# Editing a minibinder against a DUF2867 protein

The target is a bacterial DUF2867 domain-containing protein, and the sequence used here may be a single domain of it. Its binding site is mostly helical, with a nonpolar surface bordered by positively charged side chains.

Target sequence: MEQLPYIDEYSTSTGAPPDRVWVALAEVLRKEFGGAAGIARALGCDPAAGTPEFDGSLGQTVPGFRVAESEPQRRLALRGQHRFSRYGLTFVLDGDRLSAQTHAVFPGLHGRLYRLAVIGTRGHRVVTKRLLAQVVRRAGREREEVGSRSA

Starting design, a 68-residue minibinder: MKKEIIEIIEIFKFMLSFLIKQIEDYLKEMGSDDDDDDEEEVKEIEEVIKSYYKILKILLKIYYKENN

Computed backbone of the complex, before any changes:
């Protein structure tokens, strides 16, 4: 059992049904990480490329991450590695709360410098919060379009 | 040694430039919502951007030193 150290966790209230949140999560991951193939190659990511039409199914990829666990509407665990880090990003949906949990190691001097630049500066925190905000926004937009009716 | 250092600097510059763009995009997304609780988060985001530009300046100085 690979034990990656805990780094942080960020959570938000979704205000949307779990099935819509789940679809929104997969779409946001596909769009946001799919545009990162260049940086993924530069960092030496494994996986480097994404699965066409990523939907969060077990074994699928986006640049930098492979789906290691997929329990629809409950848990999506992504894993990856590159030159400076081995990492996991796990999304947990529990009722109205969507959480993103990060576990990672940063081996050697170069890994420690990378950690400072990404974690120490709080850049990772900001990017993760943005990702969660995008999921909530997309899930809410779909609810407005589908479930919006004049009462 | 020098070649490896330059390569790592180039990777960090690319990575930081990518992150700056992502974070600046988030800042624009927040500004369009006009929410009162955004003020503290906007300040946090601006500090991250400042930190990244500061790091980029340092990397540029090291890069030129190694190329002399």
């Amino acid at each position: 059992m690979e034990q990656l150290p805990y780094i942080d966790e960020y959570s938000t209230s979704t205000g949307a049904p779990p099935d819509r949140v789940w679809v929104a999560l997969a779409e946001v991951l596909r769009k946001e990480f799919g545009g990162a193939a260049g940086i993924a190659r530069a960092l030496g990511c494994d996986p480097a490329a994404g699965t066409p039409e990523f939907d969060g199914s077990l074994g699928q990829t986006v640049p930098g991450f492979r789906v290691a666990e997929s329990e629809p509407q409950r848990r999506l665990a992504l894993r990856g590695q590159h030159r400076f880090s081995r990492y996991g990003l796990t999304f947990v949906l529990d009722g109205d709360r969507l959480s993103a949990q990060t576990h990672a190691v940063f081996p050697g001097l170069h890994g420690r410098l990378y950690r400072l630049a990404v974690i120490g500066t709080r850049g990772h925190r900001v990017v993760t919060k943005r990702l969660l905000a995008q999921v909530v926004r997309r899930a809410g937009r779909e609810r407005e379009e589908v479930g919006s009716r004049s009462a | 040694m020098k070649k490896e250092i330059i390569e790592i600097i180039e990777i960090f510059k690319f990575m930081l430039s990518f992150l700056i763009k992502q974070i600046e995009d988030y800042l624009k997304e927040m500004g369009s919502d006009d929410d009162d609780d955004d003020e503290e988060e906007v300040k946090e985001i601006e500090e991250v951007i400042k930190s990244y530009y500061k790091i980029l300046k340092i990397l540029l100085k090291i890069y030129y030193k190694e190329n002399n």

The binder's first helix lies against target I39, F84 and Y114 and runs on toward target R130. Its second helix meets the target from A117 to V126. All structures and effects on binding described here are computed estimates that have not been tested by experiment.

Each step edits the parent sequence, meaning the best design so far. Residues belong to the binder unless marked as the target's.

## Step 1: F12->Y and K13->R

What happens when F12->Y and K13->R change neighboring positions in helix 1?

Result: Predicted affinity is higher, and both edits enter the parent sequence. F12 rests against target F84, L113 and Y114. Y12 trades target L113 for A117 and adds a hydrogen bond to the backbone of target Y114, while binder I11 loses touch with target F84. Neither K13 nor R13 makes a lasting contact. An aromatic ring that can also hydrogen-bond plausibly explains the gain, although the edits are not tested separately.

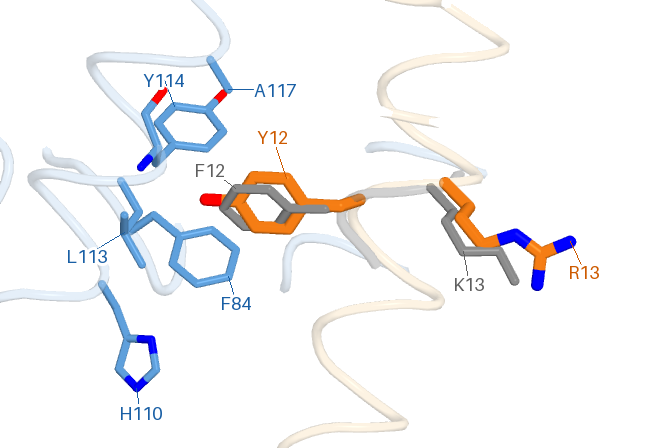
F12->Y and K13->R, with old side chains in gray, new ones in orange, and target F84, H110, L113, Y114 and A117 in blue. In every panel, a dashed line is a polar contact in that particular model; the discussion ignores those that don't recur across predictions.

## Step 2: Q22->W and Y52->S

How does the design fare with Q22->W in helix 1 and Y52->S in helix 2?

Result: It comes out far behind in the prediction. In the parent sequence, Q22 hydrogen-bonds to target R130, while Y52 lies against target T121 and G123 and hydrogen-bonds to target T121 and the A117 backbone. Serine is probably too short to do the same, but the variant has no reliable modeled placement, and neither edit can be singled out.

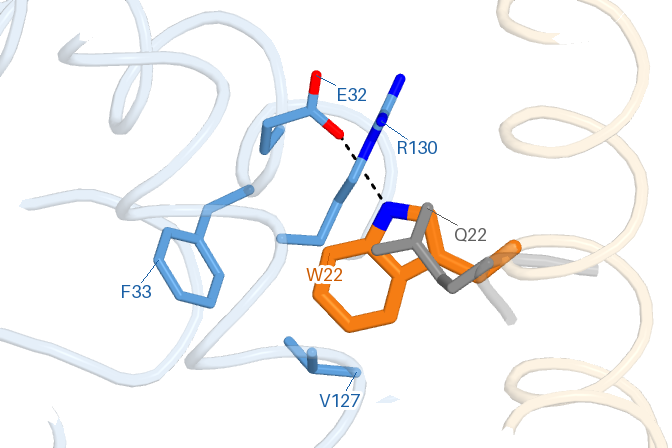
Q22->W with target E32, F33, V127 and R130.

## Step 3: E44->Q

What does removing a charge from helix 2 with E44->Q do?

Result: Predicted affinity is about the same, so E44 stays. Its salt bridge to target R125 becomes a hydrogen bond, and binder I23 loses contact with target V127. Binder E41 gains salt bridges to target R125 and K129, which may compensate.

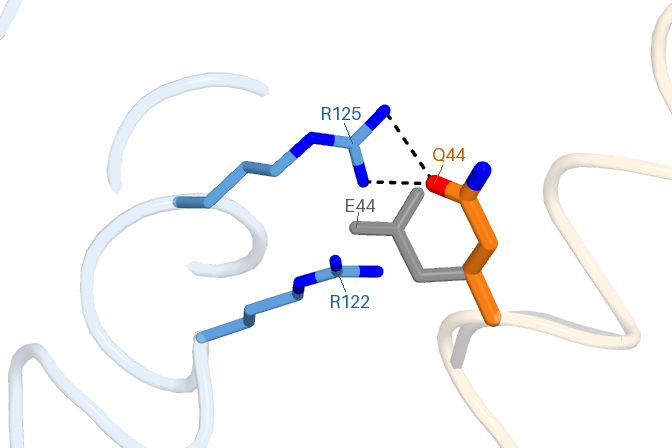
E44->Q beside target R122 and R125.

## Step 4: M15->I

How does the branched side chain from M15->I suit helix 1?

Result: Predicted affinity is much lower, and the edit is dropped. M15 nestles among target I39, Y114 and V118. Isoleucine keeps the first two but meets target L43 in place of V118, and binder I23 parts from target V127. Its shape may fit poorly, though these contacts alone do not explain so large a loss.

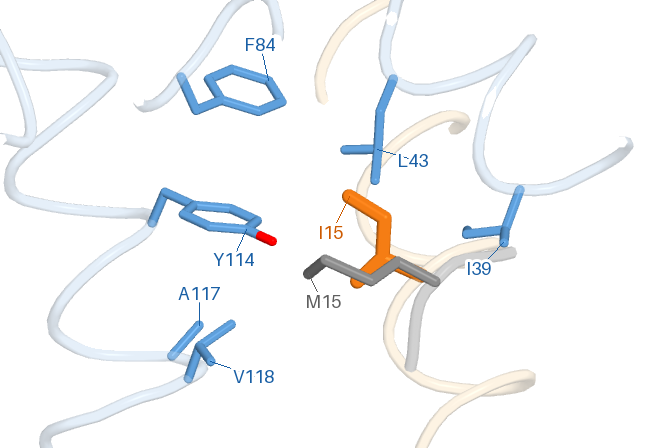
M15->I among target I39, L43, Y114 and V118.

## Step 5: F14->L and Q22->W

What if helix 1 loses one aromatic side chain through F14->L and gains another through Q22->W?

Result: The pair comes out behind in the prediction and is not kept. F14 covers target G38, I39 and A42, whereas leucine only grazes the last two. W22 lies against target E32, V127 and R130, with hydrogen bonds to target E32 and R130. Binder I11 and V48 also gain contacts, while Y52 loses target G123. Losing the broad ring at position 14 may outweigh the additions, or tryptophan may carry its own cost.

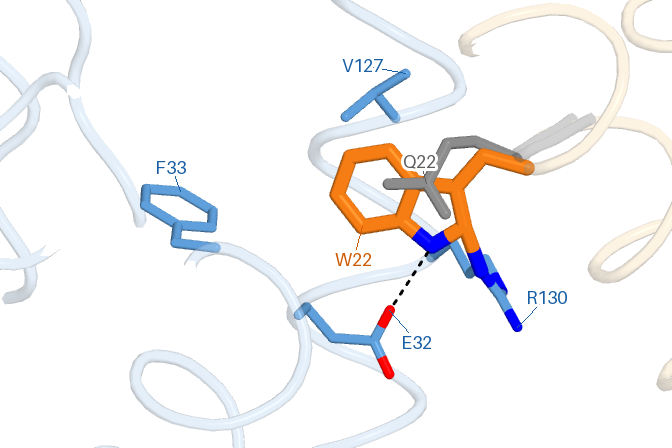
Q22->W near target E32, F33, V127 and R130.

## Step 6: Y26->V

What follows from placing a smaller side chain in helix 1 with Y26->V?

Result: Predicted affinity is far lower, so Y26 remains. The tyrosine spans target V126, K129 and R130, and the valine variant cannot be placed with confidence. A ring can lie along the nonpolar stems of lysine and arginine, and valine probably lacks that reach.

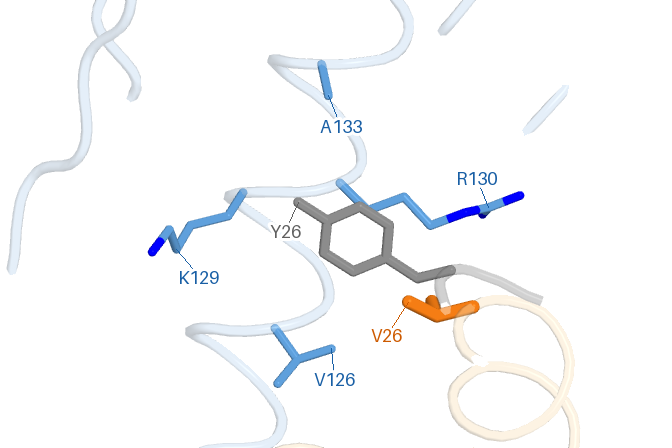
Y26->V with target V126, K129, R130 and A133.

## Step 7: F18->T

How does the interface respond to F18->T in helix 1?

Result: This variant falls far behind in the prediction and is set aside. F18 sits against target A36 and I39, and a small, polar threonine would likely leave that nonpolar patch poorly covered. No dependable model of the new complex is available to confirm this.

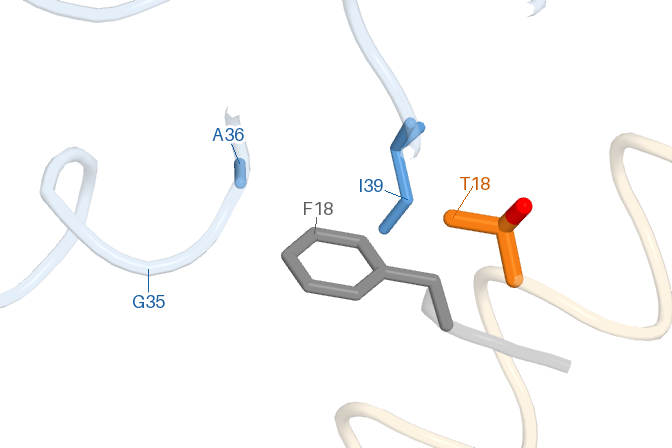
F18->T beside target G35, A36 and I39.

## Step 8: Y12->I and V48->S

What comes of combining Y12->I in helix 1 with V48->S in helix 2?

Result: The parent sequence stays, as predicted affinity is much lower. Isoleucine cannot reproduce the ring of Y12 or its side-chain hydrogen bonding, and serine offers less nonpolar surface where V48 meets target R122. Either could matter, and the variant's position on the target is uncertain.

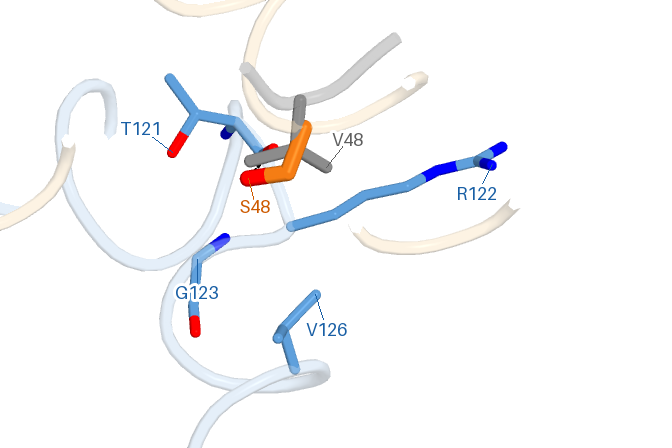
V48->S with target T121, R122, G123 and V126.

## Step 9: E29->A

What is the effect of E29->A, late in helix 1?

Result: The edit comes out far behind in the prediction and is discarded. E29 forms a salt bridge with target R130, which alanine cannot do. That pairing may secure this end of the helix, though the variant yields no trustworthy bound structure.

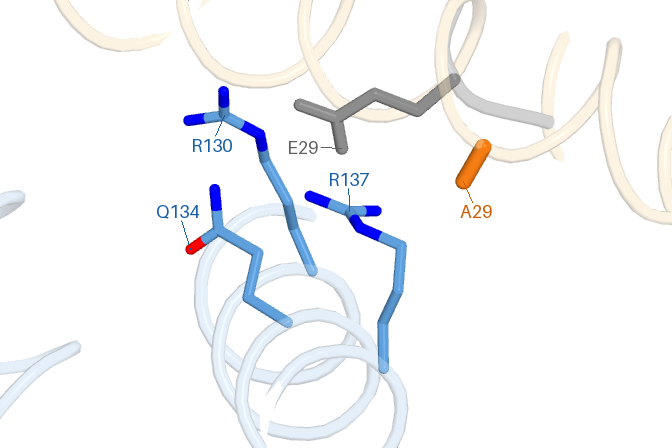
E29->A, with the variant laid onto the earlier design's pose, near target R130, Q134 and R137.

## Step 10: I45->A

What does trimming helix 2 with I45->A do?

Result: Predicted affinity is higher, and A45 joins the parent sequence. I45 presses against target V126, which alanine only brushes. Binder E44 now reaches target V126 and forms a salt bridge with target R122, while binder E41 pairs with target K129. Binder I23 and Y26 lose contact with target V127 and K129, respectively. The smaller side chain may let helix 2 settle where its acidic residues better meet the target's positive charges.

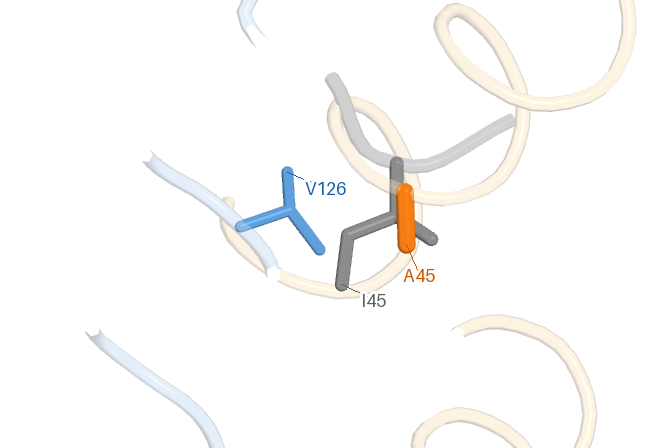
I45->A beside target V126.

## Step 11: M15->V and L19->Q

How do M15->V and L19->Q, a turn apart in helix 1, fare together?

Result: They come out far behind in the prediction, and neither is kept. Position 15 exchanges target V118 for L43, and position 19 shifts its faint contact from target V127 to V118. Binder E29, S51 and I55 gain contacts, but Y52 loses its hydrogen bonds to target A117 and T121. A polar glutamine in these nonpolar surroundings may disturb the fit, though this step alone cannot separate the edits.

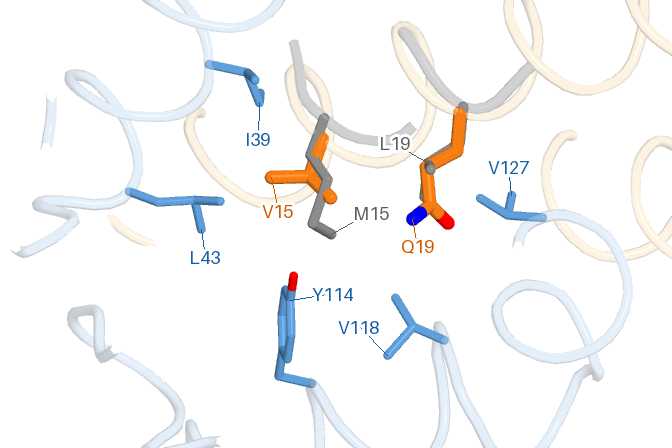
M15->V and L19->Q among target I39, L43, Y114, V118 and V127.

## Step 12: I5->D and V48->S

What happens when I5->D and V48->S put a polar residue in each helix?

Result: Predicted affinity is lower, leaving the parent sequence unchanged. Position 5 has no stable contact before or after. V48 rests on target R122 and G123, whereas serine hydrogen-bonds to the backbone of target T121. Binder S51 gains target T121, and binder E44 loses target V126. The new bond may not repay the lost packing, but an effect of D5 cannot be excluded.

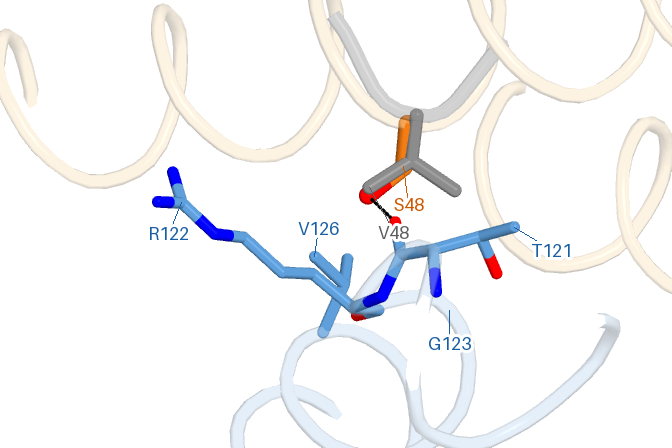
V48->S near target T121, R122, G123 and V126.

## Step 13: E41->M

How does the design respond to E41->M in helix 2?

Result: It lands far behind in the prediction, so E41 stays. Methionine cannot keep the salt bridge to target K129, and the variant has no convincing bound arrangement. The lost bridge need not be the cause, since a long nonpolar side chain may itself suit this charged edge poorly.

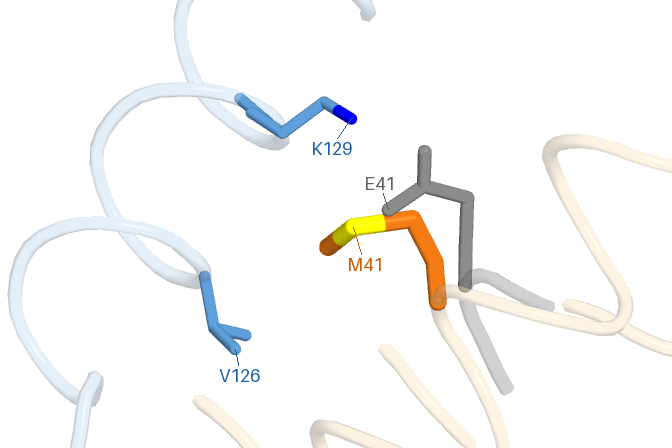
E41->M with target V126 and K129.

## Step 14: I9->V and D38->E

What do the conservative edits I9->V in helix 1 and D38->E in helix 2 change?

Result: Predicted affinity is essentially unchanged, and neither is carried forward. Both positions lack persistent target contacts before and after, which is consistent with this outcome.

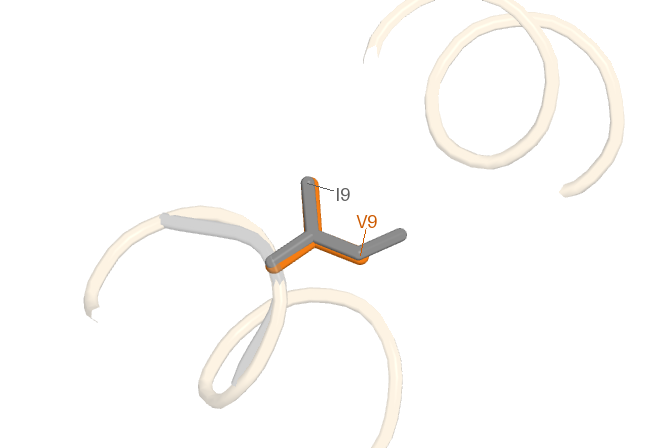
I9->V, with no target residue close enough to be drawn.

## Step 15: M15->V

What does M15->V do on its own?

Result: It comes out about level in the prediction, and M15 is retained. Valine touches target L43 instead of I39, Y114 and V118, so the methionine contacts appear dispensable in this parent sequence. This points to L19->Q, alone or in combination, as the problem in step 11. The contacts do not explain why isoleucine fares so differently in step 4, which uses an earlier parent sequence.

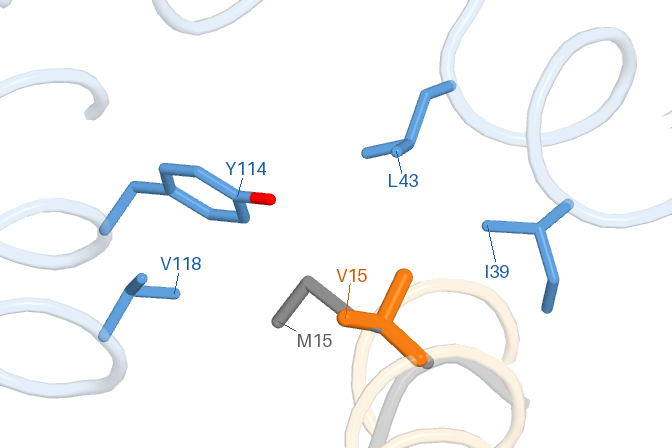
M15->V among target I39, L43, Y114 and V118.

## Step 16: E41->A and V42->S

What if E41->A and V42->S shorten adjacent side chains in helix 2?

Result: Predicted affinity hardly moves, and the parent sequence stands. Alanine gives up the salt bridge to target K129, while position 42 has no regular contact in either form. The bridge therefore seems optional, suggesting that the loss in step 13 has more to do with methionine itself.

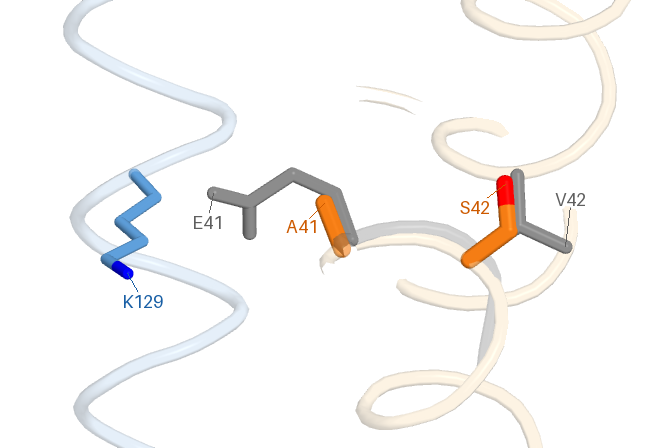
E41->A and V42->S near target K129.

## Step 17: E7->S

What is the effect of E7->S, early in helix 1?

Result: The prediction is roughly a tie, so E7 stays. Its salt bridge to target R83 disappears, and serine makes no replacement contact. Such a pair may contribute little if water competes for both charges.

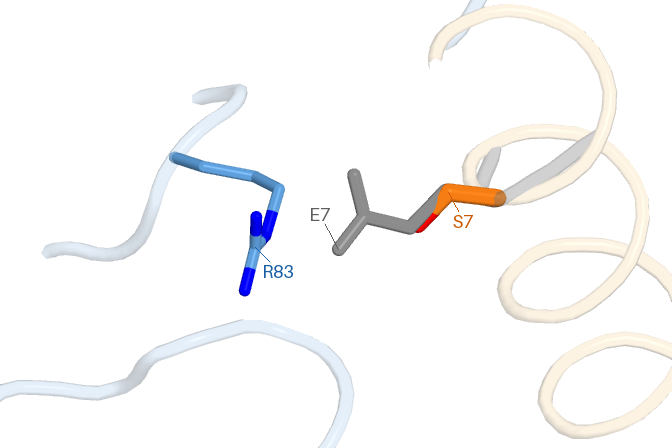
E7->S beside target R83.

## Step 18: M1->N

How does M1->N, in the loop that begins the binder, affect the design?

Result: Predicted affinity is much the same, and the edit is not adopted. Neither residue holds a contact with the target, which probably explains the indifference.

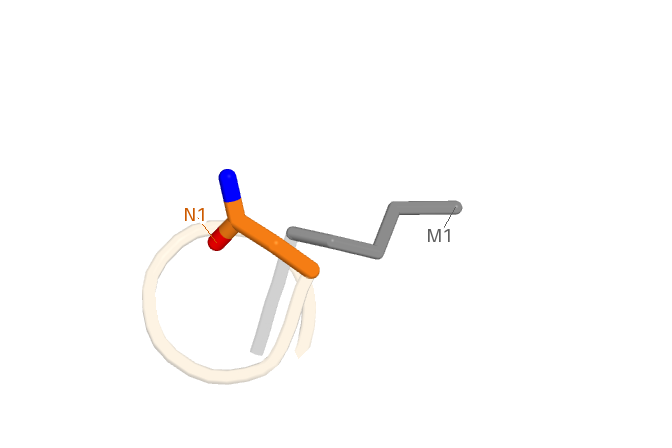
M1->N, with no target residue near enough to be drawn.

## Step 19: E4->N

What follows from E4->N in helix 1?

Result: The variant is about even with the parent sequence in the prediction and is not kept. E4 only skims target H110, and asparagine makes no stable contact, so there seems to be little to lose.

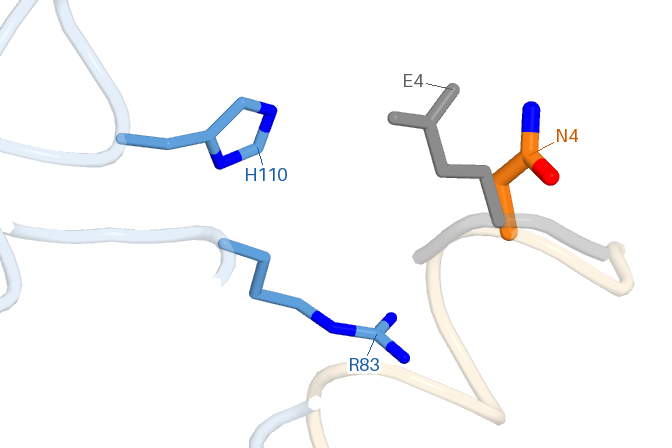
E4->N with target R83 and H110.

## The best design

The best design is the one from step 10, carrying F12->Y, K13->R and I45->A. It comes out far ahead of the starting design in the prediction, and its interface is modeled with confidence.

Final sequence: MKKEIIEIIEIYRFMLSFLIKQIEDYLKEMGSDDDDDDEEEVKEAEEVIKSYYKILKILLKIYYKENN

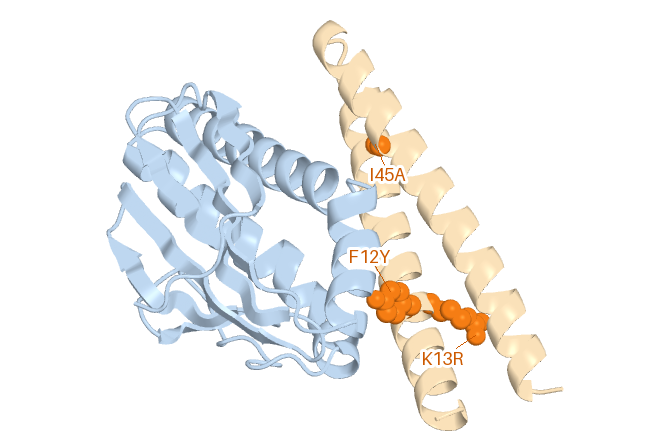
The final complex, with the target in pale blue, the binder in pale orange and the side chains that differ from the start as orange spheres.

## What this target wants from a binder

Along helix 1, the predictions favor aromatic side chains: F18 on target A36 and I39, and Y26 on target V126 and R130. They also appear to favor F14 over target G38, I39 and A42, and Y12 bonded to the backbone of target Y114, though that evidence comes from paired edits. An acidic residue at position 29 is favored opposite target R130. Position 15 accepts methionine or valine, but isoleucine fares poorly where it is tried.

Along helix 2, the predictions favor a small alanine at position 45 and, again on paired evidence, nonpolar V48 and hydrogen-bonding Y52 around target T121 to G123. The salt bridges from E7, E41 and E44 each seem replaceable.

The predictions argue against shrinking the interface aromatics, removing the charge at position 29 or placing methionine at 41. Less certainly, they disfavor polar residues at positions 19 and 48 and tryptophan at 22.